# An antibody Fv against a nickel-dependent hydrogenase large subunit

The starting design is an antibody Fv whose heavy chain (HC) and light chain (LC) both meet the target, the large subunit of a nickel-dependent hydrogenase from Bacillus velezensis, or possibly one domain of it.

Target sequence: MKHYEVTRHAVDRAVERLGISRPQAAGHIRNLMQTAFYVGDLSNEHGHRTKAFDHIKSRTRLIVDGIRVVTVYKMGSFGASRR

Starting design: VH: QVQLQQSGAELVKPGASVKLSCKASGYTINIDFSYWVKQRPGQGLEWIGEIYTHNGKTNFNEKFKSKATLTVDKSSSTAYMQLSSLTSEDSAVYYCTRYFFLAYWGQGTLVTVSA VL: DIQMTQSPASLSVSVGETVTITCRASENINNQLAWYQQKQGKSPQLLVYAAKDLADGVPSRFSGSGSGTQYSLKINSLQSEDFGSYYCQHNKNAPRTFGGGTKLEIK

Predicted starting complex, target first:
Amino acid sequence: MKHYEVTRHAVDRAVERLGISRPQAAGHIRNLMQTAFYVGDLSNEHGHRTKAFDHIKSRTRLIVDGIRVVTVYKMGSFGASRR
Amino acid sequence: QVQLQQSGAELVKPGASVKLSCKASGYTINIDFSYWVKQRPGQGLEWIGEIYTHNGKTNFNEKFKSKATLTVDKSSSTAYMQLSSLTSEDSAVYYCTRYFFLAYWGQGTLVTVSA
Amino acid sequence: DIQMTQSPASLSVSVGETVTITCRASENINNQLAWYQQKQGKSPQLLVYAAKDLADGVPSRFSGSGSGTQYSLKINSLQSEDFGSYYCQHNKNAPRTFGGGTKLEIK
């Protein structure tokens, strides 16, 4: 079972975007990562790379830098958007 | 409804190049990515490569790195794959895909390389 | 690159039988595995993602299992519409390679 660290920013985004209580947010994010689907690498033109993972059932995208989840997005049911 | 519409069948001569297109509708191309799959007649699926839509970065299966070139046009929501120096081994159906929480597949484009 | 070894390459079975198809990855893929069904003349369609989660609308007679390097797709009580080809695909990293496929034919 892979261990992920969860940043304060990711906790803040989980509270805002996923509606999860702050005490539960880090544990919830770690649980999502256990079954999240690798989408691909995200990078800027200078080569800094993060990885995107999708938890399909909850429509949650998680952005990961190494072992650290740095932010999360809740995606809409239709159309690609960031929230 | 997400739909991927691929360009029509191609009949081409050895040594030529062909550029296949894959137009997405039902959502706006942005931070997702597109990848392409080859399937020769009666054979399995081969992953060719992927392109990230926001910055154009690519990853390839080494087998296809000198064969395929991937591009994307954000304004038309269209991904492209160019195949160069065609041989009979390149005769196949080529599928495009887009990830939006699940892989969506185009209908496939048949490329036939014939003297 | 991660190689996916899929077996068997083909099966000849009757409606109502139970079928198991396997995939072995050359390294741990942490359940980053999908199963696809391809009916003749059609694009592949997702059956299972994350090793064991069914895609929407997929009948419960399909199930995925496994972990680490060993994964299976099981079809209970085969229906006539289940004949076709099946592929696993890892999604741990690029290249996202496919298994060699399993052709499921009517006996």

Residues are numbered sequentially along each chain, without antibody numbering conventions. All structures and binding outcomes here come from computation, and none has been measured.

The Fv sits on a target strand running from Phe37 to Ser43. HC Tyr99 lies against target Phe37 and Val39, and HC Phe33 against Val39. LC Gln32, Asn91 and Arg96 hydrogen-bond to the target backbone between Ala36 and Val39, as HC Asn55 does at Ser43. Nearby, HC Phe101 rests among target Asp54, Arg59, Thr60 and Met75, while LC Tyr49 and Asp53 meet target Ile56 and Lys57, respectively.

Each round is compared with the baseline, the best design so far, which at first is the starting design.

## The CDR-H3 aromatics and their neighbours

Round 1 combines HC Y27N, I31L and F101R with LC R96Y, and predicted affinity decreases. The variant has no reliable placement, so its contacts are unknown. Arginine at HC 101 would bring positive charge near target Arg59, and tyrosine may not reproduce the backbone hydrogen bonds of LC Arg96.

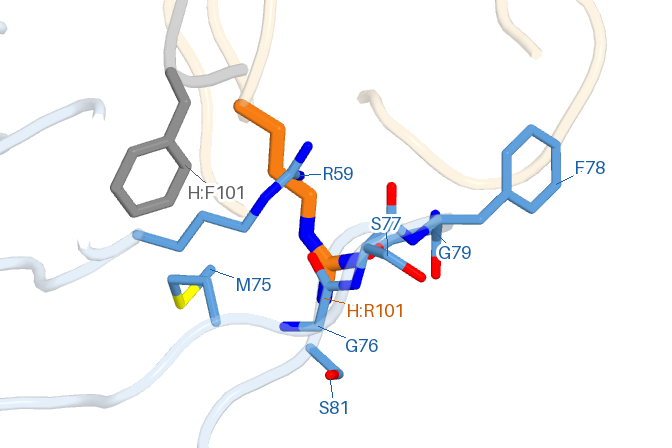
HC F101R overlaid on the earlier pose near target Arg59 and Met75, with the old side chain gray, the new one orange and target residues blue. Throughout, dashed lines are the polar contacts of just the one model drawn; some don't hold up in repeat predictions, and the text doesn't count them.

In round 2, HC N30G, F33E and F100Y plus LC Y49F are expected to reduce affinity. No convincing complex emerges. One plausible cost is HC Glu33, a charged group replacing the ring that covers nonpolar target Val39.

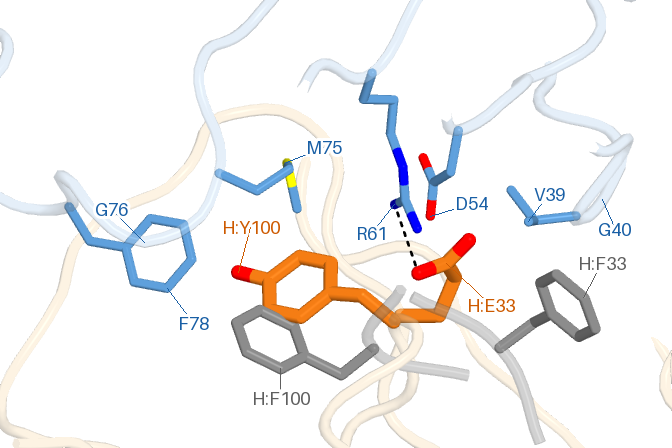
HC F100Y and F33E with target Val39, Arg61, Met75 and Phe78.

Round 3 makes HC Y52I and Y99N with LC N91R, leaving predicted affinity about the same. The Fv moves somewhat. HC Asn99 trades ring contact with target Phe37 and Val39 for a hydrogen bond to the Val39 backbone, and LC Arg91 only grazes target Tyr38. Meanwhile HC Ile52, Ile31 and Phe33 settle against target Leu42, perhaps offsetting the losses. The baseline stays.

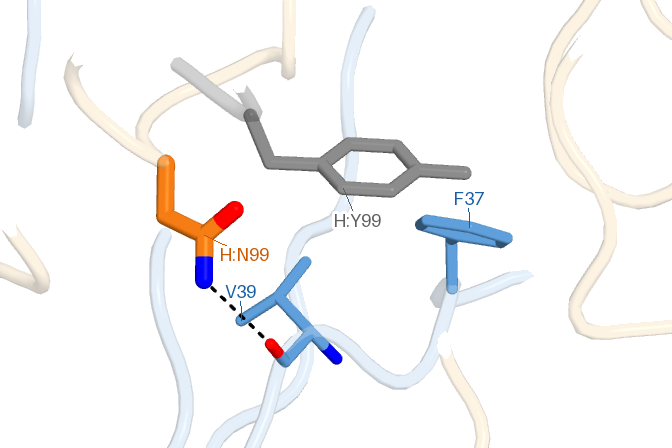
HC Y99N with target Phe37 and Val39.

Round 4 pairs HC F33L with LC R96Y, and predicted affinity falls. The binding mode is uncertain, but both original residues touch target Val39. Leucine offers less flat surface than phenylalanine, and tyrosine lacks the multiple donors with which LC Arg96 can engage the backbone of target Tyr38 and Val39.

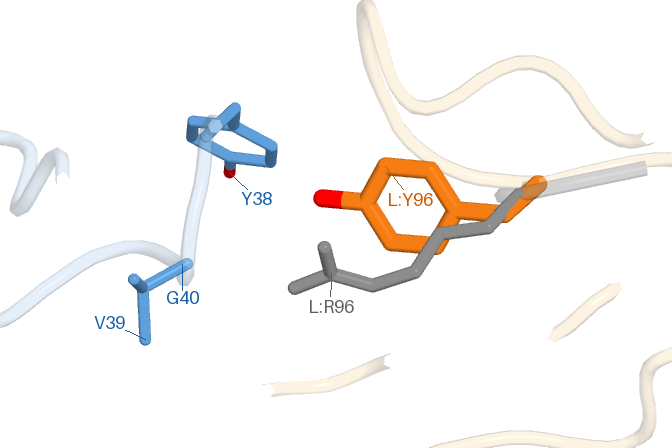
LC R96Y overlaid on the earlier pose beside target Tyr38, Val39 and Gly40.

With HC G26A and F100I in round 5, predicted affinity is essentially unchanged. HC 26 makes no lasting contact either way, and HC Ile100 meets target Gly79 as the phenylalanine does. That contact apparently needs no ring.

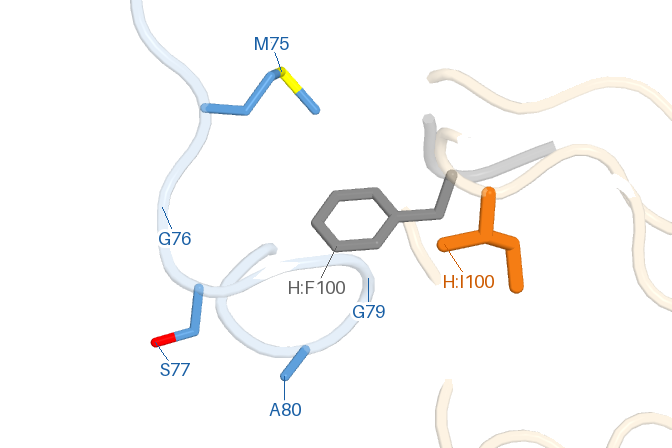
HC F100I with target Met75, Gly79 and Ala80.

Round 6 introduces HC G26Y and F101L, with little effect on predicted affinity. HC Tyr26 stays off the target. In a somewhat altered pose, HC Leu101 keeps target Asp54 but exchanges Arg59, Thr60 and Met75 for Ile56 and Phe78. HC Phe100 also reaches Phe78, while LC Arg96 loses its hydrogen bond to target Tyr38. New nonpolar contacts seem to balance those given up.

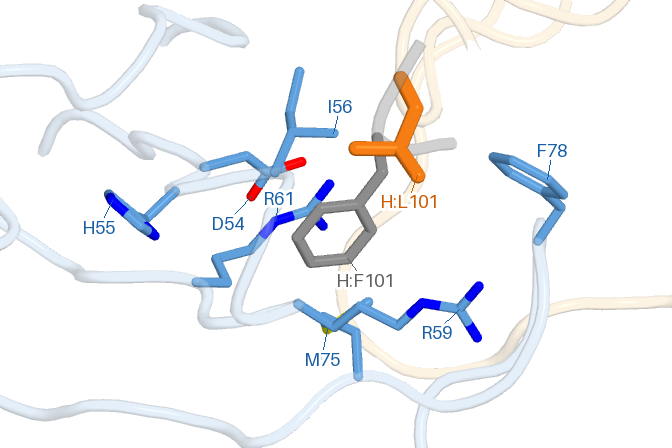
HC F101L with target Asp54, Ile56, Arg59 and Phe78.

Predicted affinity holds level in round 7, with HC I31V and F100H. HC 31 goes from grazing target Arg61 to hydrogen-bonding with it through the binder's backbone, and HC 100 moves from target Gly79 to Phe78. HC Phe101 gains target Ile56 but loses Thr60. None of these neutral variants is carried forward.

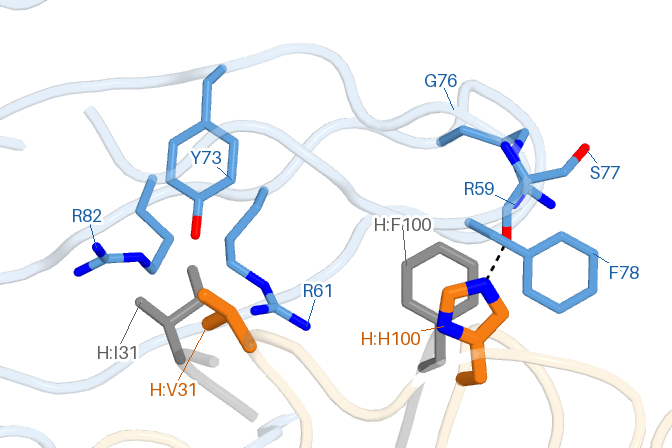
HC F100H and I31V with target Arg61 and Phe78.

## The surface around target Phe37 and Val39

Round 8 brings together HC Y99E, HC A103P and LC Q32G, which are expected to reduce affinity. The Fv cannot be placed with confidence. Glutamate would put charge against nonpolar target Phe37 and Val39, glycine removes the amide that bonds to the backbone of target Ala36 and Tyr38, and proline may distort CDR-H3. Any of these could contribute.

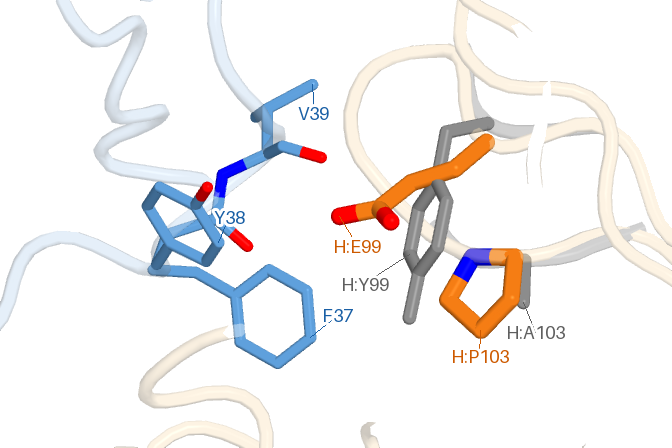
HC Y99E and A103P overlaid on the earlier pose near target Phe37, Tyr38 and Val39.

In round 9, HC N30T, N55Q and Y99W are expected to enhance affinity. HC Trp99 keeps target Phe37 and Val39, extends to Ile56 and hydrogen-bonds to Asp54. An indole suits such a site, offering a broad nonpolar face with a donor at its edge. The longer HC Gln55 retains the bond to the target Ser43 backbone and adds contact with Leu42 and Ser43, while HC Thr30 has no lasting partner.

Elsewhere, HC Tyr35 gains a hydrogen bond to the target Val39 backbone, HC Phe33 reaches target Ala52 and HC Lys57 reaches target Leu42. LC Asp53 and Asn91 lose some contact. The credit cannot be divided, and all three substitutions enter the baseline.

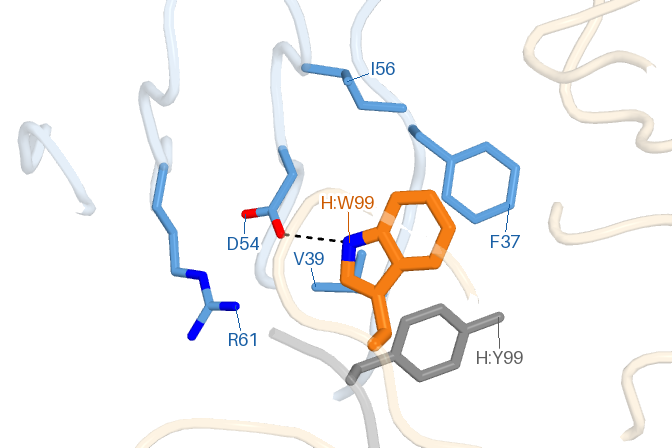
HC Y99W with target Phe37, Val39, Asp54 and Ile56.

Round 10 tries HC I31Y, F33Y and W99E with LC N91D, and predicted affinity decreases sharply. No dependable structure results. HC Glu99 would replace the indole's donor with a negative charge near target Asp54, and LC Asp91 would put another beside target Phe37. Both look poorly matched to this surface.

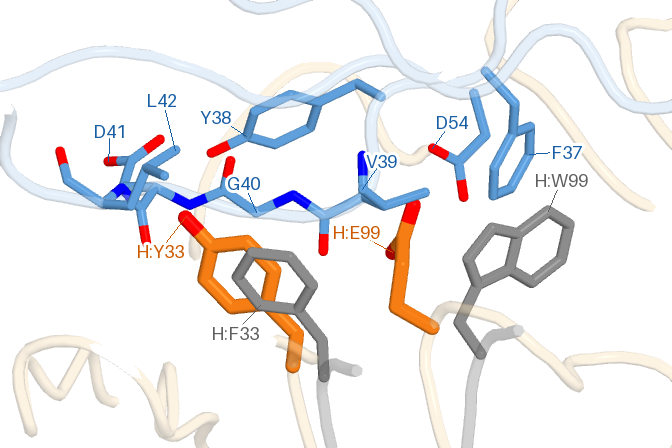
HC W99E and F33Y overlaid on the earlier pose near target Phe37, Val39 and Asp54.

## The patch around target Asp54 and Met75

In round 11, HC T28I, Y52R and F101D bring a large drop in predicted affinity. The pose is unresolved, but two rings have become charges. HC Tyr52 covers target Leu42 in the baseline, and HC Phe101 lies among target Asp54, Arg59, Thr60 and Met75. Aspartate would cover little of that patch and might repel Asp54.

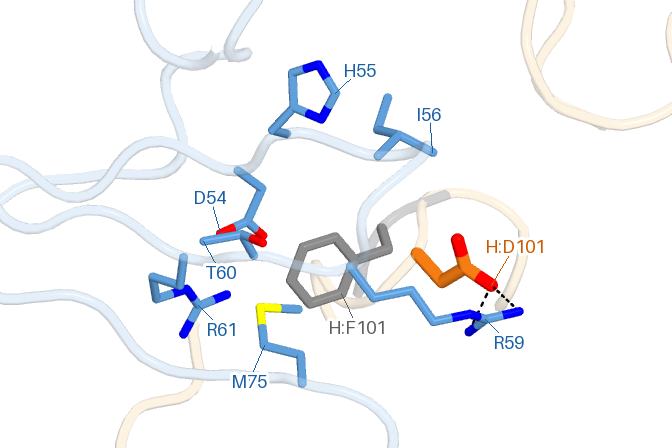
HC F101D with target Asp54, Arg59, Thr60 and Met75.

Round 12 joins HC F101Y to LC Y49F, A50L and N91D, and is expected to reduce affinity greatly. The Fv again finds no clear position. All three LC sites lie by target Phe37, where added bulk or charge may be disruptive. The new hydroxyl at HC 101 could also be costly, but its effect cannot be separated.

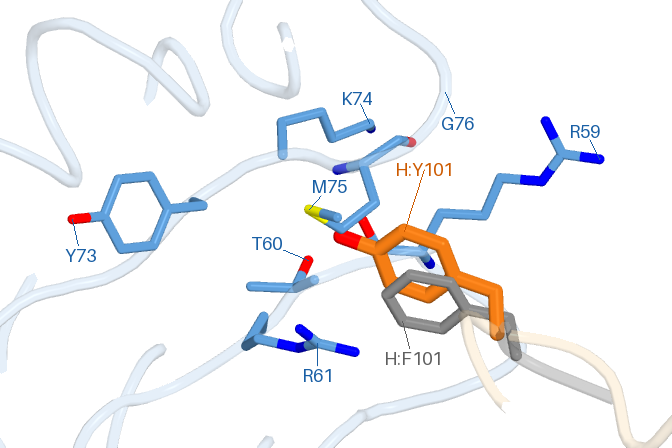
HC F101Y overlaid on the earlier pose near target Arg59, Thr60 and Met75.

## CDR-H1 and CDR-H2 along the strand

Round 13 makes HC I31Y, Y35D and F100S with LC Y49F, and predicted affinity decreases. The Fv adopts another orientation. HC 31 leaves target Arg61 and Met75 for Val39, and HC 35 exchanges its hydrogen bond to the Val39 backbone for a salt bridge with target Arg59. HC Ser100 merely brushes target Met75, and LC 49 loses target Phe37 and Ile56. The new salt bridge apparently does not repay these losses.

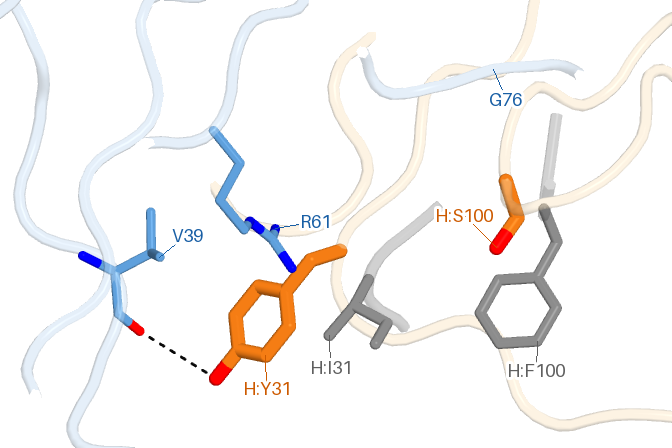
HC I31Y and F100S, with the old binder overlaid on the new pose, near target Val39, Arg61 and Gly76.

With HC I31L and K57V in round 14, predicted affinity increases markedly. HC Leu31 keeps the isoleucine's contacts, a backbone hydrogen bond to target Arg61 and packing against Met75. HC Val57 still touches target Asp41 and Leu42 but no longer Arg49, which now bonds to the backbone of HC Thr58. Removing a lysine beside an arginine may relieve repulsion, and valine suits the neighbouring leucine. Neither substitution is tested alone, and both join the baseline.

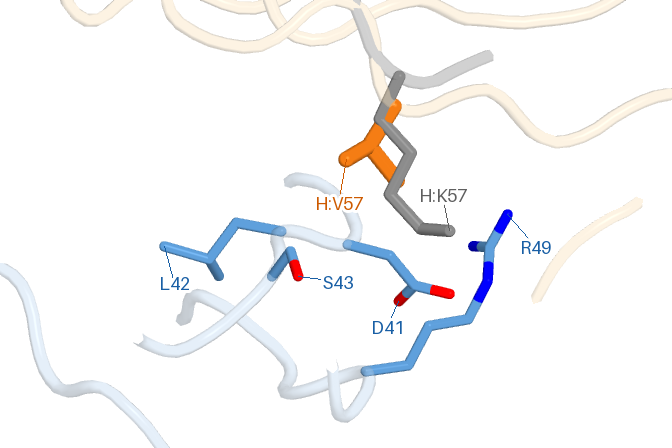
HC K57V with target Asp41, Leu42, Ser43 and Arg49.

## The light chain at the strand backbone

Round 15 makes LC N30Q, Q32Y and R96L, and predicted affinity falls steeply. LC Gln32 and Arg96 hydrogen-bond to the backbone of target Ala36, Tyr38 and Val39 in the baseline. With the Fv displaced, LC Tyr32 meets target Lys74 and LC Leu96 meets target Arg59 instead, while LC Gln30 makes no lasting contact. HC Asn59 also loses its bond to target Arg49. The lost backbone bonds probably help hold the Fv in register.

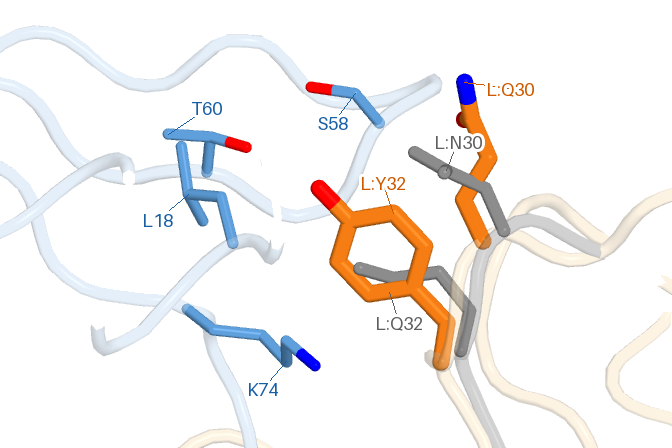
LC Q32Y and N30Q, with the old binder overlaid on the new pose, near target Ser58, Thr60 and Lys74.

In round 16, HC N59Y with LC Q32W and N91I is expected to reduce affinity substantially. No trustworthy pose is found. Each substitution swaps an amide for a more hydrophobic group, endangering the bonds from HC Asn59 to target Asp41 and Arg49 and from LC Gln32 to the strand backbone.

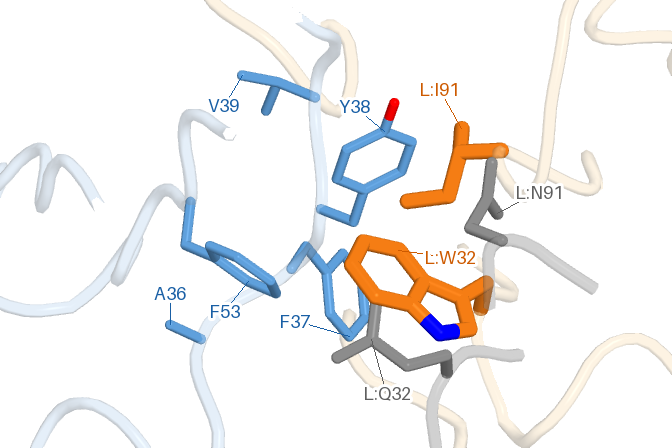
LC Q32W and N91I with target Ala36, Phe37 and Tyr38.

## The heavy chain between target Val39 and Phe78

Round 17 combines HC G26L, F33Y, Y35F and F101V, and predicted affinity decreases greatly. HC Tyr33 keeps its contacts and adds a hydrogen bond to the target Asp41 backbone. However, HC Phe35 lacks the hydroxyl that bonds to target Val39, and the small HC Val101 keeps only target Arg59, losing Asp54, Ile56, Thr60 and Met75. HC Leu26 is off the target, and HC Phe100 trades target Phe78 for Ala80. The losses at HC 35 and 101 plausibly outweigh the added bond.

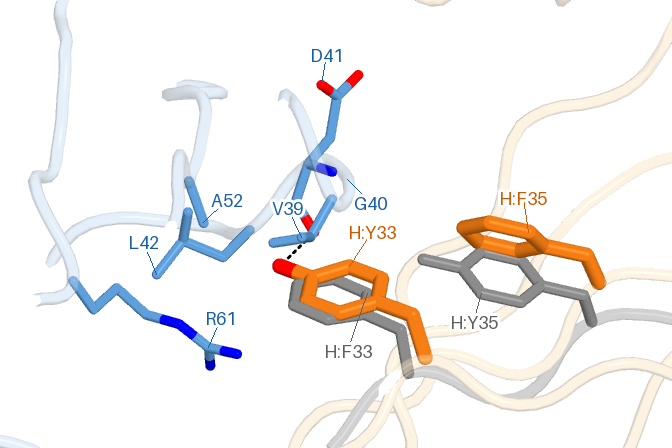
HC F33Y and Y35F with target Val39, Gly40, Asp41 and Ala52.

In round 18, HC Y27R, F100L and A103L with LC R96K are expected to enhance affinity. HC Arg27 and Leu100 both keep contact with target Phe78, though HC 100 loses Met75, and HC Leu103 stays off the target. LC Lys96 still lies against target Tyr38 and bonds to the Val39 backbone, but gives up the bond to Tyr38. HC Phe33 gains target Arg61, and HC Glu50 gains a hydrogen bond to the target Asp41 backbone. These mixed changes do not clearly explain the gain. All four substitutions are kept.

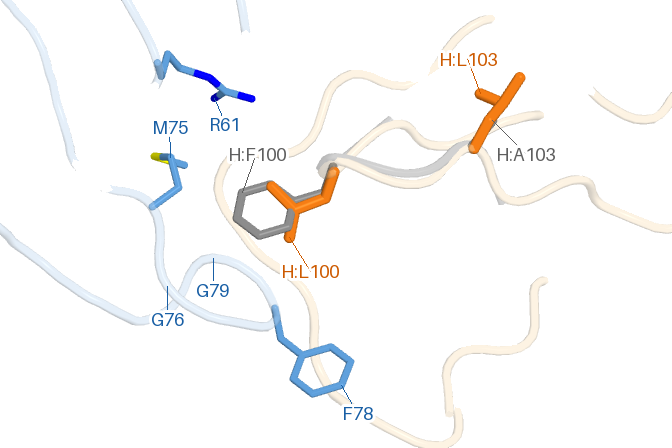
HC F100L and A103L with target Met75, Phe78 and Gly79.

## What the target asks of a binder

The round 18 design is the best overall, with a confidently modelled interface and predicted affinity far above the start. It carries HC Y27R, N30T, I31L, N55Q, K57V, Y99W, F100L and A103L, plus LC R96K.

Final design: VH: QVQLQQSGAELVKPGASVKLSCKASGRTITLDFSYWVKQRPGQGLEWIGEIYTHQGVTNFNEKFKSKATLTVDKSSSTAYMQLSSLTSEDSAVYYCTRWLFLLYWGQGTLVTVSA VL: DIQMTQSPASLSVSVGETVTITCRASENINNQLAWYQQKQGKSPQLLVYAAKDLADGVPSRFSGSGSGTQYSLKINSLQSEDFGSYYCQHNKNAPKTFGGGTKLEIK

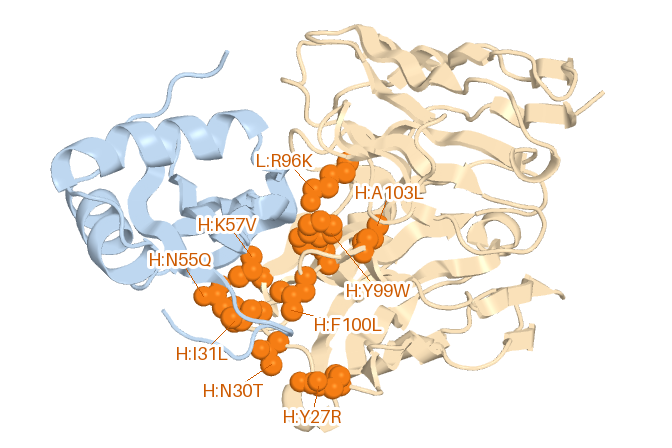
The whole final complex, with the target pale blue, the binder pale orange and side chains that differ from the start as orange spheres.

Every round changes several residues, so preferences at single positions remain inferences. The predictions favor covering target Phe37, Val39 and Ile56 with rings: HC Trp99, which also bonds to target Asp54, supported by HC Phe33 and LC Tyr49. They also favor hydrogen-bond donors along the strand backbone, namely LC Gln32 and Asn91, HC Tyr35 and Gln55, and lysine or arginine at LC 96.

Around target Asp41, Leu42 and Arg49, the preferred arrangement is a small nonpolar residue at HC 57 beside the amide of HC Asn59. The patch by target Met75 suits HC Leu31 and a sizeable hydrophobe at HC 101, where phenylalanine is retained and leucine is tolerated. HC 100, by target Phe78, is more permissive and needs no ring.

The predictions argue against acidic residues at HC 33, 35 and 99 or LC 91, a charge or small side chain at HC 101, and trading the backbone-bonding side chains at LC 32 and 96 for hydrophobic bulk.